The target is the medium/long-chain acyl-CoA thioesterase YigI from Pseudomonadota.

Target sequence: MTAAAPDPTALRERVAASLARQGMMRHLGVRLVDVAPGTVTLALPYSDKVTQQQDGFHGGAMGALADIAGGYAGLTVAPDGMEVTTVEYKINFLAAFQDGELLAIGRVVRAGRRIIVTTAELVHVAPDGTRSPCAVMQQTLVPVPKTY

Starting binder sequence: SNEEEKLVAEAIEETIELVDEIDEELGGADDVEVIVALIKGLEKKYEAADNPAVKEIYQKFINALIFRVELFLADQ

The two are predicted to dock like this:
């Protein structure tokens, strides 16, 4: 049971304000692609800041991207004045890529006042536009009071 | 491991079910009262669990809920 969805512009502003506070995400060049009730899409470009020892996207960077995509999807359904904190997530890496960018698509599975369950799908977009599955994630969040 | 992952997934589902039960029982209760009831229920599940990964999952939920209460009270 979810309250009536707020204006999509307000949801985007809420997510963007939160993302702007994440120094790590600014450093890595993460951008906010899309926000709708219960879903958020982020992009992470390939760069030397995200490479693992064989030049692919680092699993830790993919995990961080998935975490905030699922987290921000959850934020769109969290009560006003709340942020979200991750209790746990599980990620399965499906393929490795060494170019282009990753899109992370977070979606709410269950909205709740106490616990929000989300998923995220990471999709590789090659320089020629070809899309391939990259990772899948499931996540559990707890809304917490916002402190900023 | 696959078996451990299944046990952890079950613990998460049990936590969601506990949330639903307590929300039903305490409908309209103060947010802190509901969260305290959740923490107490999770502590019982923690004590009853044998698998360390399952215990860890319950502890993570407890910690997140304690953090929520702390932030709520600091905002009062």
């Amino acid at each position: 049971m979810t309250a009536a969805a707020p204006d999509p512009t307000a949801l985007r502003e809420r997510v963007a304000a939160s993302l702007a506070r994440q120094g790590m995400m600014r450093h890595l060049g993460v951008r906010l692609v899309d926000v709708a009730p219960g879903t958020v899409t982020l992009a992470l470009p390939y760069s030397d800041k995200v490479t693992q020892q064989q030049d692919g996207f680092h699993g830790g960077a993919m995990g961080a991207l998935a975490d905030i995509a699922g987290g921000y999807a959850g934020l769109t359904v969290a009560p006003d004045g709340m942020e979200v904190t991750t209790v746990e997530y599980k990620i399965n890496f499906l393929a490795a890529f060494q170019d282009g960018e990753l899109l992370a698509i977070g979606r709410v599975v269950r909205a709740g006042r106490r616990i929000i369950v989300t998923t995220a799908e990471l999709v590789h977009v090659a320089p020629d536009g070809t899309r391939s599955p990259c990772a899948v994630m499931q996540q559990t969040l707890v809304p917490v009071p916002k402190t900023y | 491991s696959n078996e451990e992952e299944k046990l952890v997934a079950e613990a998460i589902e049990e936590t969601i079910e506990l949330v639903d039960e307590i929300d039903e029982e305490l409908g309209g209760a103060d947010d802190v009262e509901v969260i305290v009831a959740l923490i107490k229920g999770l502590e019982k599940k923690y004590e009853a669990a044998d698998n360390p990964a399952v215990k860890e999952i319950y502890q993570k939920f407890i910690n997140a809920l304690i953090f929520r209460v702390e932030l709520f009270l600091a905002d009062q």

All structures and binding effects described here are computed, not measured.

## Design 1

What happens with Asp23Glu, in the binder's first helix? Predicted binding is reduced, so the starting design remains the incumbent, the best so far and the base for further substitutions. Asp23 forms a salt bridge with target Arg114. Glutamate keeps the charge and adds length, but the variant has no reliable pose to explain the loss.

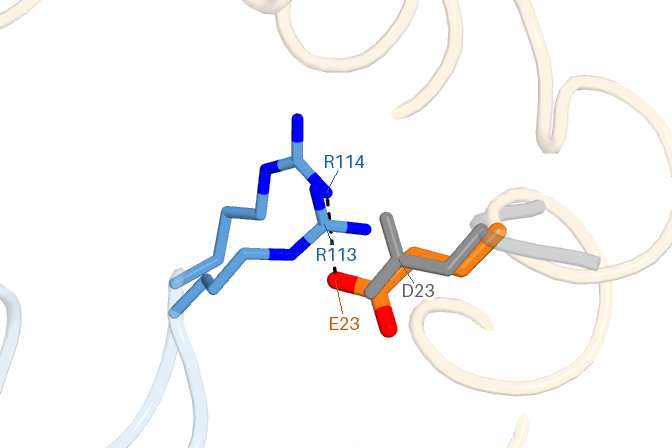
Asp23Glu is shown near target Arg113 and Arg114, with the old side chain gray, the new one orange and target residues blue. Each close-up shows one of several predicted models, with close polar atoms joined by dashes; the text counts only contacts that most of the models share.

## Design 2

How does Val19Phe, a turn earlier, fare? It is predicted to weaken binding greatly and is dropped. Val19 rests against target Arg114 and Ile115. A ring may be too bulky for that space, though the variant's placement is uncertain.

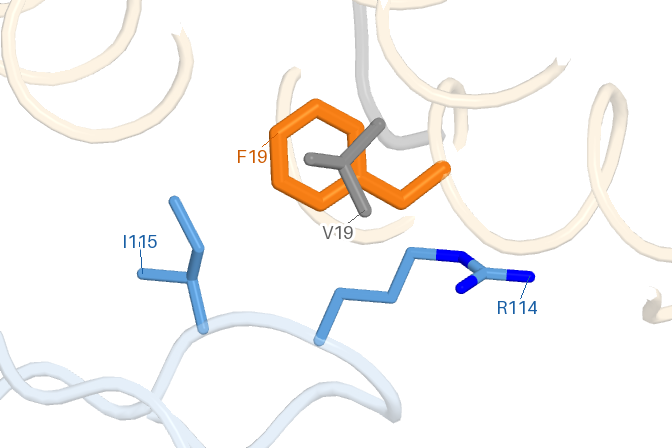
Val19Phe is shown with target Arg114 and Ile115.

## Design 3

What does Leu65Pro do in the third helix? The predicted effect is strongly negative, and the incumbent stands. Leu65 only grazes target Val142, yet the variant cannot be placed confidently. Proline lacks a backbone amide hydrogen and probably disrupts the helix.

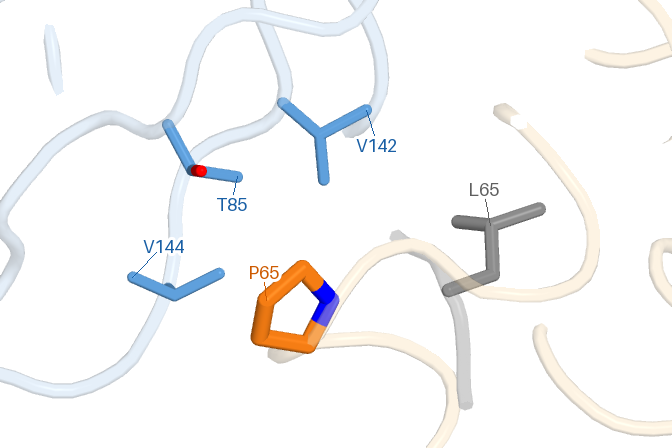
Leu65Pro is overlaid on the incumbent's pose beside target Thr85, Val142 and Val144.

## Design 4

What about an aromatic substitution, Asp23Tyr? This design is a poorer predicted binder and is set aside. No dependable pose emerges, but neutral tyrosine cannot reproduce the salt bridge to target Arg114, which may account for the cost.

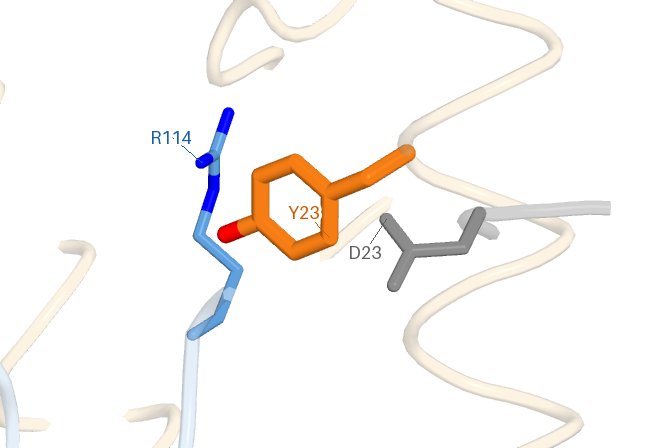
Asp23Tyr is shown with target Arg114.

## Design 5

How does Ile16Thr/Val34Asp/Phe61Trp, one substitution per helix, compare? Predicted binding is sharply reduced, and none is kept. In the incumbent, Ile16 meets target Arg110, Val34 meets target Arg114, and Phe61 lies against target Val87, Ile115 and Thr140. With all three altered and the pose unresolved, blame cannot be assigned from this design alone.

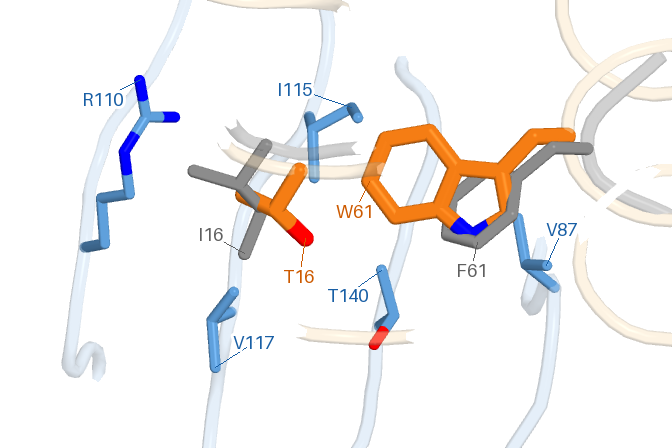
Phe61Trp and Ile16Thr are overlaid on the incumbent's pose with target Val87, Arg110, Ile115, Val117 and Thr140.

## Design 6

What follows from Asp31Trp in the second helix? It is expected to reduce affinity greatly and is discarded. Asp31 also forms a salt bridge with target Arg114. Lost charge, added bulk or both could be responsible, as the new arrangement is uncertain.

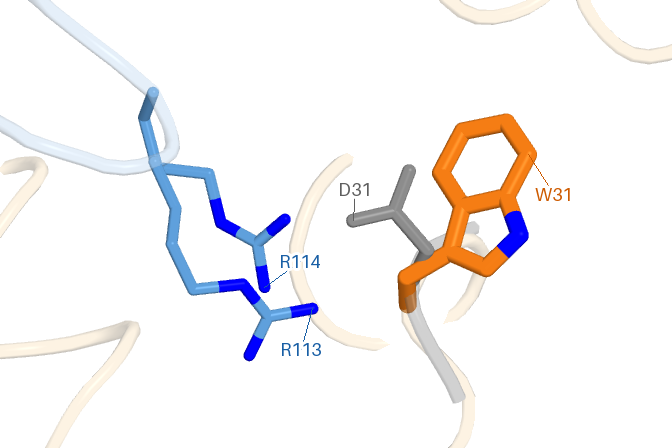
Asp31Trp is overlaid on the incumbent's pose near target Arg113 and Arg114.

## Design 7

What is the effect of Leu65Phe in the third helix? It is predicted to strengthen binding greatly, making this design the incumbent. Where leucine only brushed target Val142, phenylalanine lies against target Arg114, Ile115 and Val142. The ring probably fills an underused space lined by nonpolar atoms. Binder Asp23 also gains packing against target Arg114, as does binder Lys60 against target Val87.

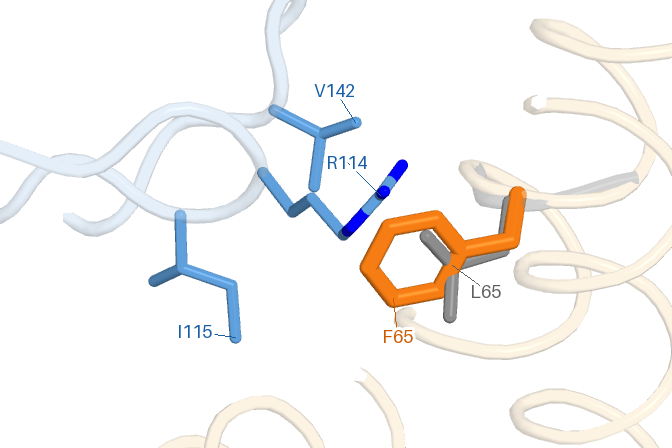
Leu65Phe is shown with target Arg114, Ile115 and Val142.

## Design 8

Where does Ile12Arg/Ile16Tyr/Phe61Trp lead? The result is a much poorer predicted binder and is not retained. In the incumbent's first helix, Ile12 contacts target Glu88, and Ile16 contacts target Arg110 and Ile115. Both grow here, along with binder Phe61, so crowding is plausible, but there is no trustworthy pose to locate it.

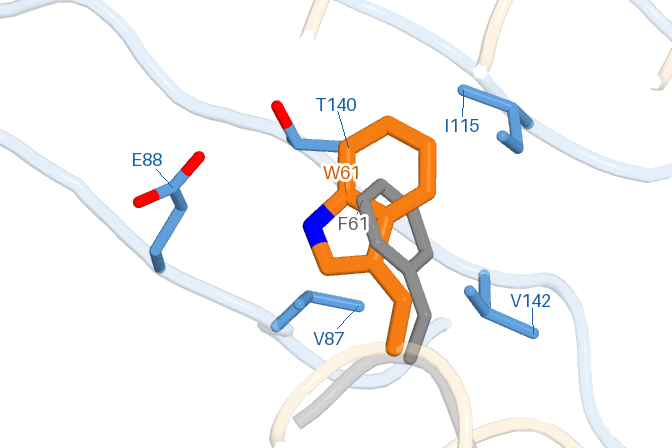
Phe61Trp is shown with target Val87, Glu88, Ile115, Thr140 and Val142.

## Design 9

What does Phe61Trp do alone? Its predicted effect is strongly negative, so phenylalanine stays. That ring sits against target Val87, Ile115 and Thr140, a strand surface that may not accommodate the larger indole, although the variant's pose is unclear. This substitution could suffice to explain designs 5 and 8, without showing that its companions are harmless.

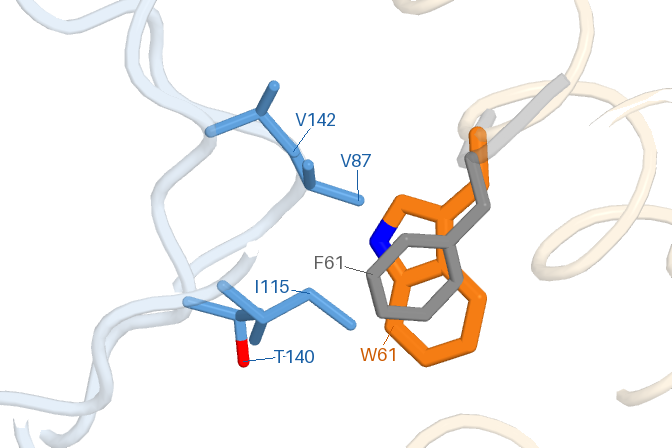
Phe61Trp is overlaid on the incumbent's pose against target Val87, Ile115, Thr140 and Val142.

## Design 10

How does Asp23Asn/Phe65Arg/Phe72Trp fare? Predicted binding is greatly reduced, leaving the incumbent in place. The binder loses Asp23's charge pairing with target Arg114, swaps the Phe65 ring for a positive charge near that same arginine, and enlarges Phe72, which only skims target Pro145. Repulsion is plausible, but the pose is unreliable and the effects cannot be separated.

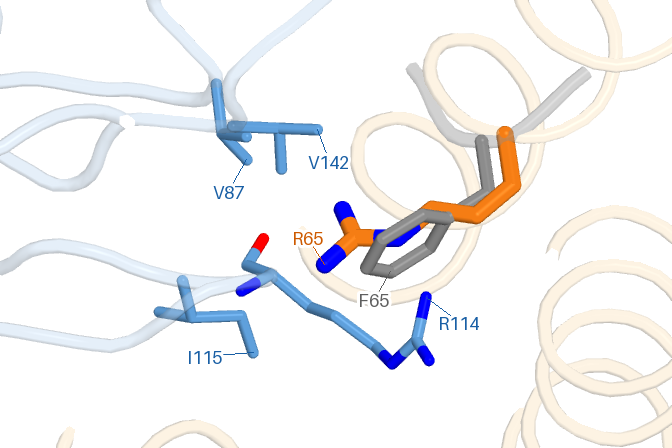
Phe65Arg is overlaid on the incumbent's pose with target Val87, Arg114, Ile115 and Val142.

## Design 11

What happens with the amide substitution Asp23Gln? It is expected to reduce affinity substantially and is dropped. Asp23 both leans on target Arg114 and pairs with its charge. The variant has no settled placement, but together with Asp23Tyr it suggests that hydrogen bonding cannot replace a negative charge here.

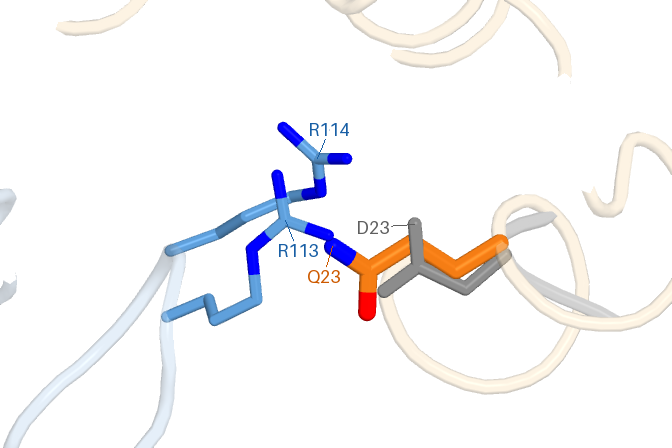
Asp23Gln is overlaid on the incumbent's pose near target Arg113 and Arg114.

## Design 12

How does Asp31Ser compare with the incumbent? The predicted effect is negative, and aspartate stays. Serine gives up the salt bridge to target Arg114 and makes no lasting target contact. Nearby, binder Gly28 and Ala29 gain backbone hydrogen bonds to target Arg113 and Arg114, respectively, and binder Asp30 forms a salt bridge with Arg114. These apparently compensate only in part.

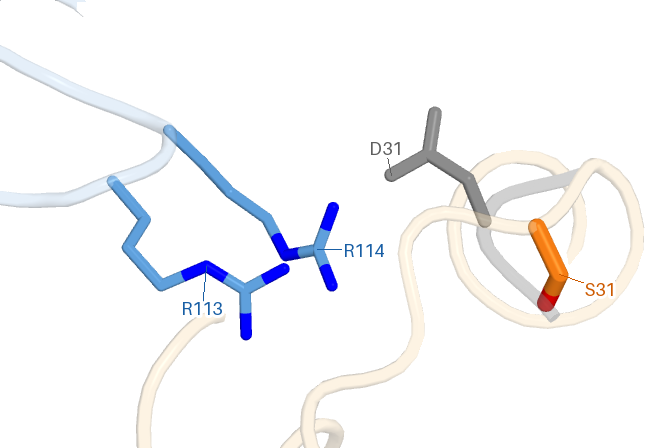
Asp31Ser is shown with target Arg113 and Arg114.

## Design 13

What comes of Ile35Asp in the second helix? Predicted binding is improved, and this design becomes the incumbent. Simple packing against target Arg114 gives way to a salt bridge, and binder Phe72 settles against target Pro145. The gains seem to outweigh the loss of packing between binder Asp23 and target Arg114, and between binder Phe65 and target Ile115.

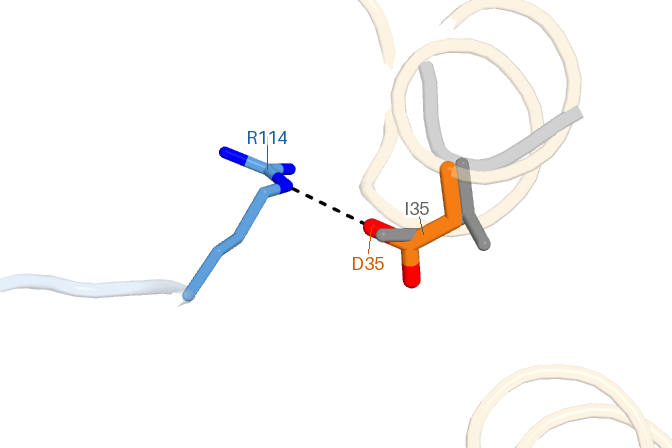
Ile35Asp is shown with target Arg114.

## Design 14

What does Phe65Ala change? It is predicted to weaken binding greatly and is rejected. Alanine maintains none of the ring's contact with target Arg114 and Val142, and binder Leu71 loses its packing against target Val144 and Thr147. New contacts from binder Lys60, Phe61 and Arg68 apparently cannot make up for the vacated space.

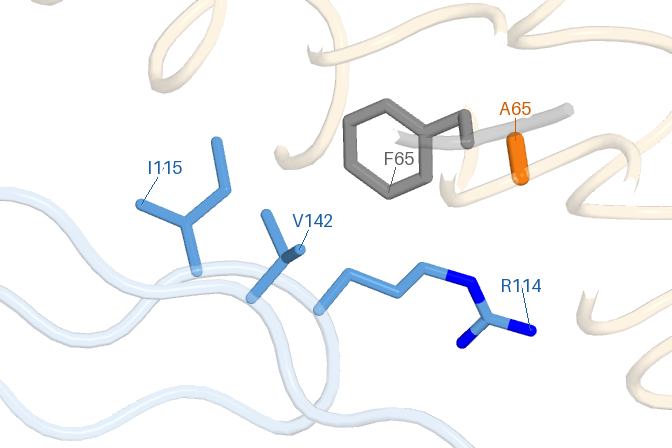
Phe65Ala is shown with target Arg114, Ile115 and Val142.

## Design 15

What about Leu71Phe, late in the third helix? This design is a poorer predicted binder, so leucine remains. Leu71 spans target Val144, Pro145 and Thr147, whereas the ring keeps only Pro145. Although binder Lys60, Phe61 and Phe67 gain contacts, the branched side chain seems to fit this strand end better.

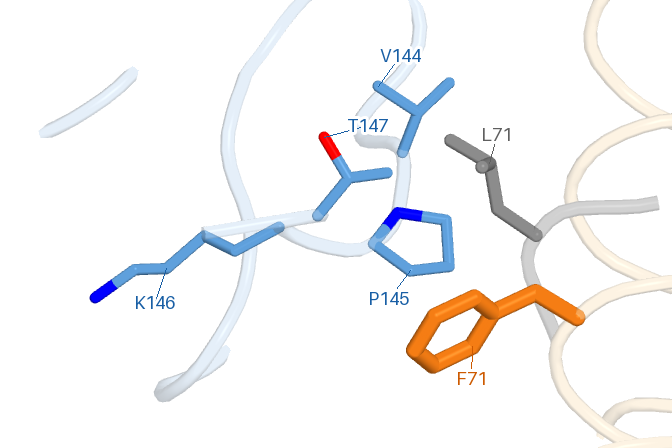
Leu71Phe is shown with target Val144, Pro145, Lys146 and Thr147.

## Design 16

How does Ile16Val/Asp31Gly/Ile57Val turn out? The predicted effect is strongly negative, and the incumbent holds. Binder Val16 keeps target Ile115 but loses Arg110. Gly31 scarcely reaches target Arg114, where aspartate formed salt bridges with both Arg113 and Arg114. In the third helix, Val57 loses contact with target Glu88. Each smaller residue gives something up, but their shares are unknown.

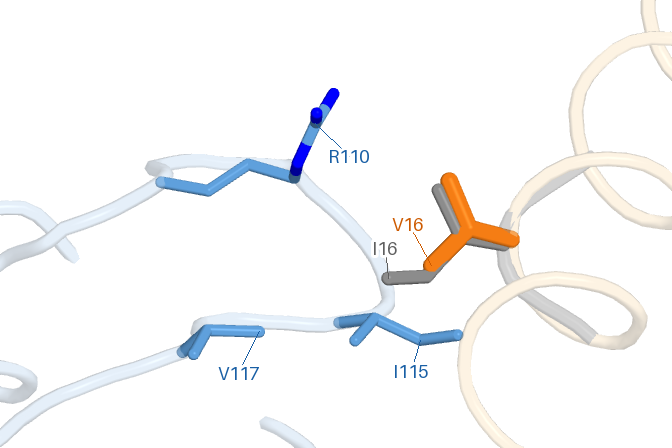
Ile16Val is shown with target Arg110, Ile115 and Val117.

## Design 17

What does Val34Asp do by itself? It is expected to reduce affinity greatly and is not kept. Val34 rests against target Arg114, and the variant yields no convincing pose. Unlike neighboring position 35, this site may bury a carboxylate without letting it reach the arginine's charged tip.

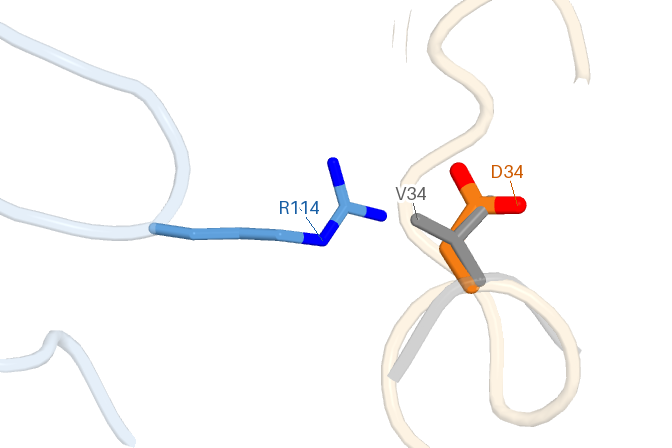
Val34Asp is overlaid on the incumbent's pose beside target Arg114.

## Design 18

What results from Asp23Glu/Leu38Ile/Phe67Leu? This design is a better predicted binder and becomes the incumbent. Glu23 keeps the salt bridge to target Arg114 and adds packing against it. In the second helix, Ile38 only grazes that arginine, as leucine did, while Leu67 in the third preserves contact with target Val144. Binder Arg68 gains packing against target Val142 and Pro143, and binder Ile16 loses target Arg110. Asp23Glu alone reduced predicted binding in the starting design, so context may matter, and no single substitution can take the credit.

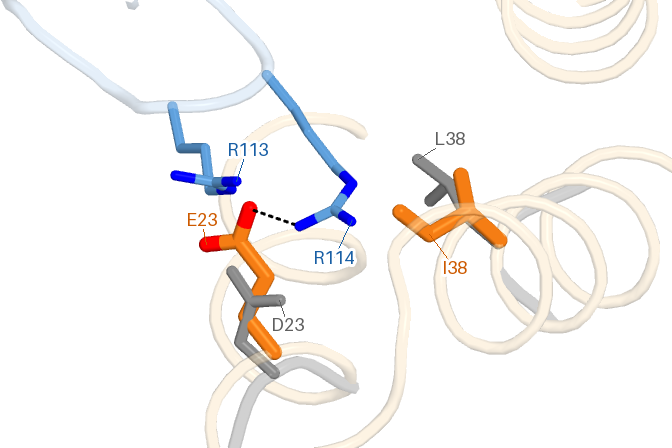
Asp23Glu and Leu38Ile are shown with target Arg113 and Arg114.

## What the predictions favor

Design 18 is the best overall and a much better predicted binder than the start, carrying Asp23Glu/Ile35Asp/Leu38Ile/Leu65Phe/Phe67Leu.

Final binder sequence: SNEEEKLVAEAIEETIELVDEIEEELGGADDVEVDVAIIKGLEKKYEAADNPAVKEIYQKFINAFILRVELFLADQ

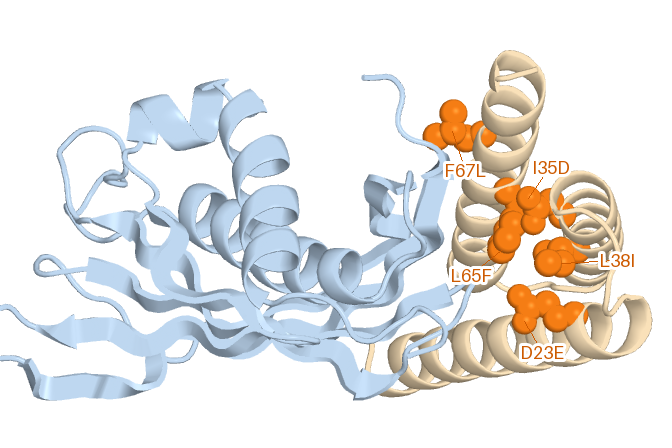
The final complex shows the target in pale blue and the binder in pale orange, with side chains that differ from the start as orange spheres.

The predictions favor surrounding target Arg114 with acidic side chains at binder positions 23, 31 and 35. Binder Asp31 also pairs with target Arg113 in the same loop, and binder Asp20, never varied, pairs with target Arg110. Placement matters, because binder positions 19 and 34 also touch Arg114 yet favor compact, nonpolar valine over the alternatives tried.

Against the target's strands, the predictions favor closely fitted hydrophobic side chains: binder Phe61 over target Val87, Ile115, Thr140 and Val142, binder Phe65 against target Arg114 and Val142, and binder Leu71 along target Val144, Pro145 and the adjoining loop. In the binder, they disfavor neutral residues at 23 or 31, aspartate at 34, proline or alanine at 65, and extra aromatic bulk at 19, 61 or 71.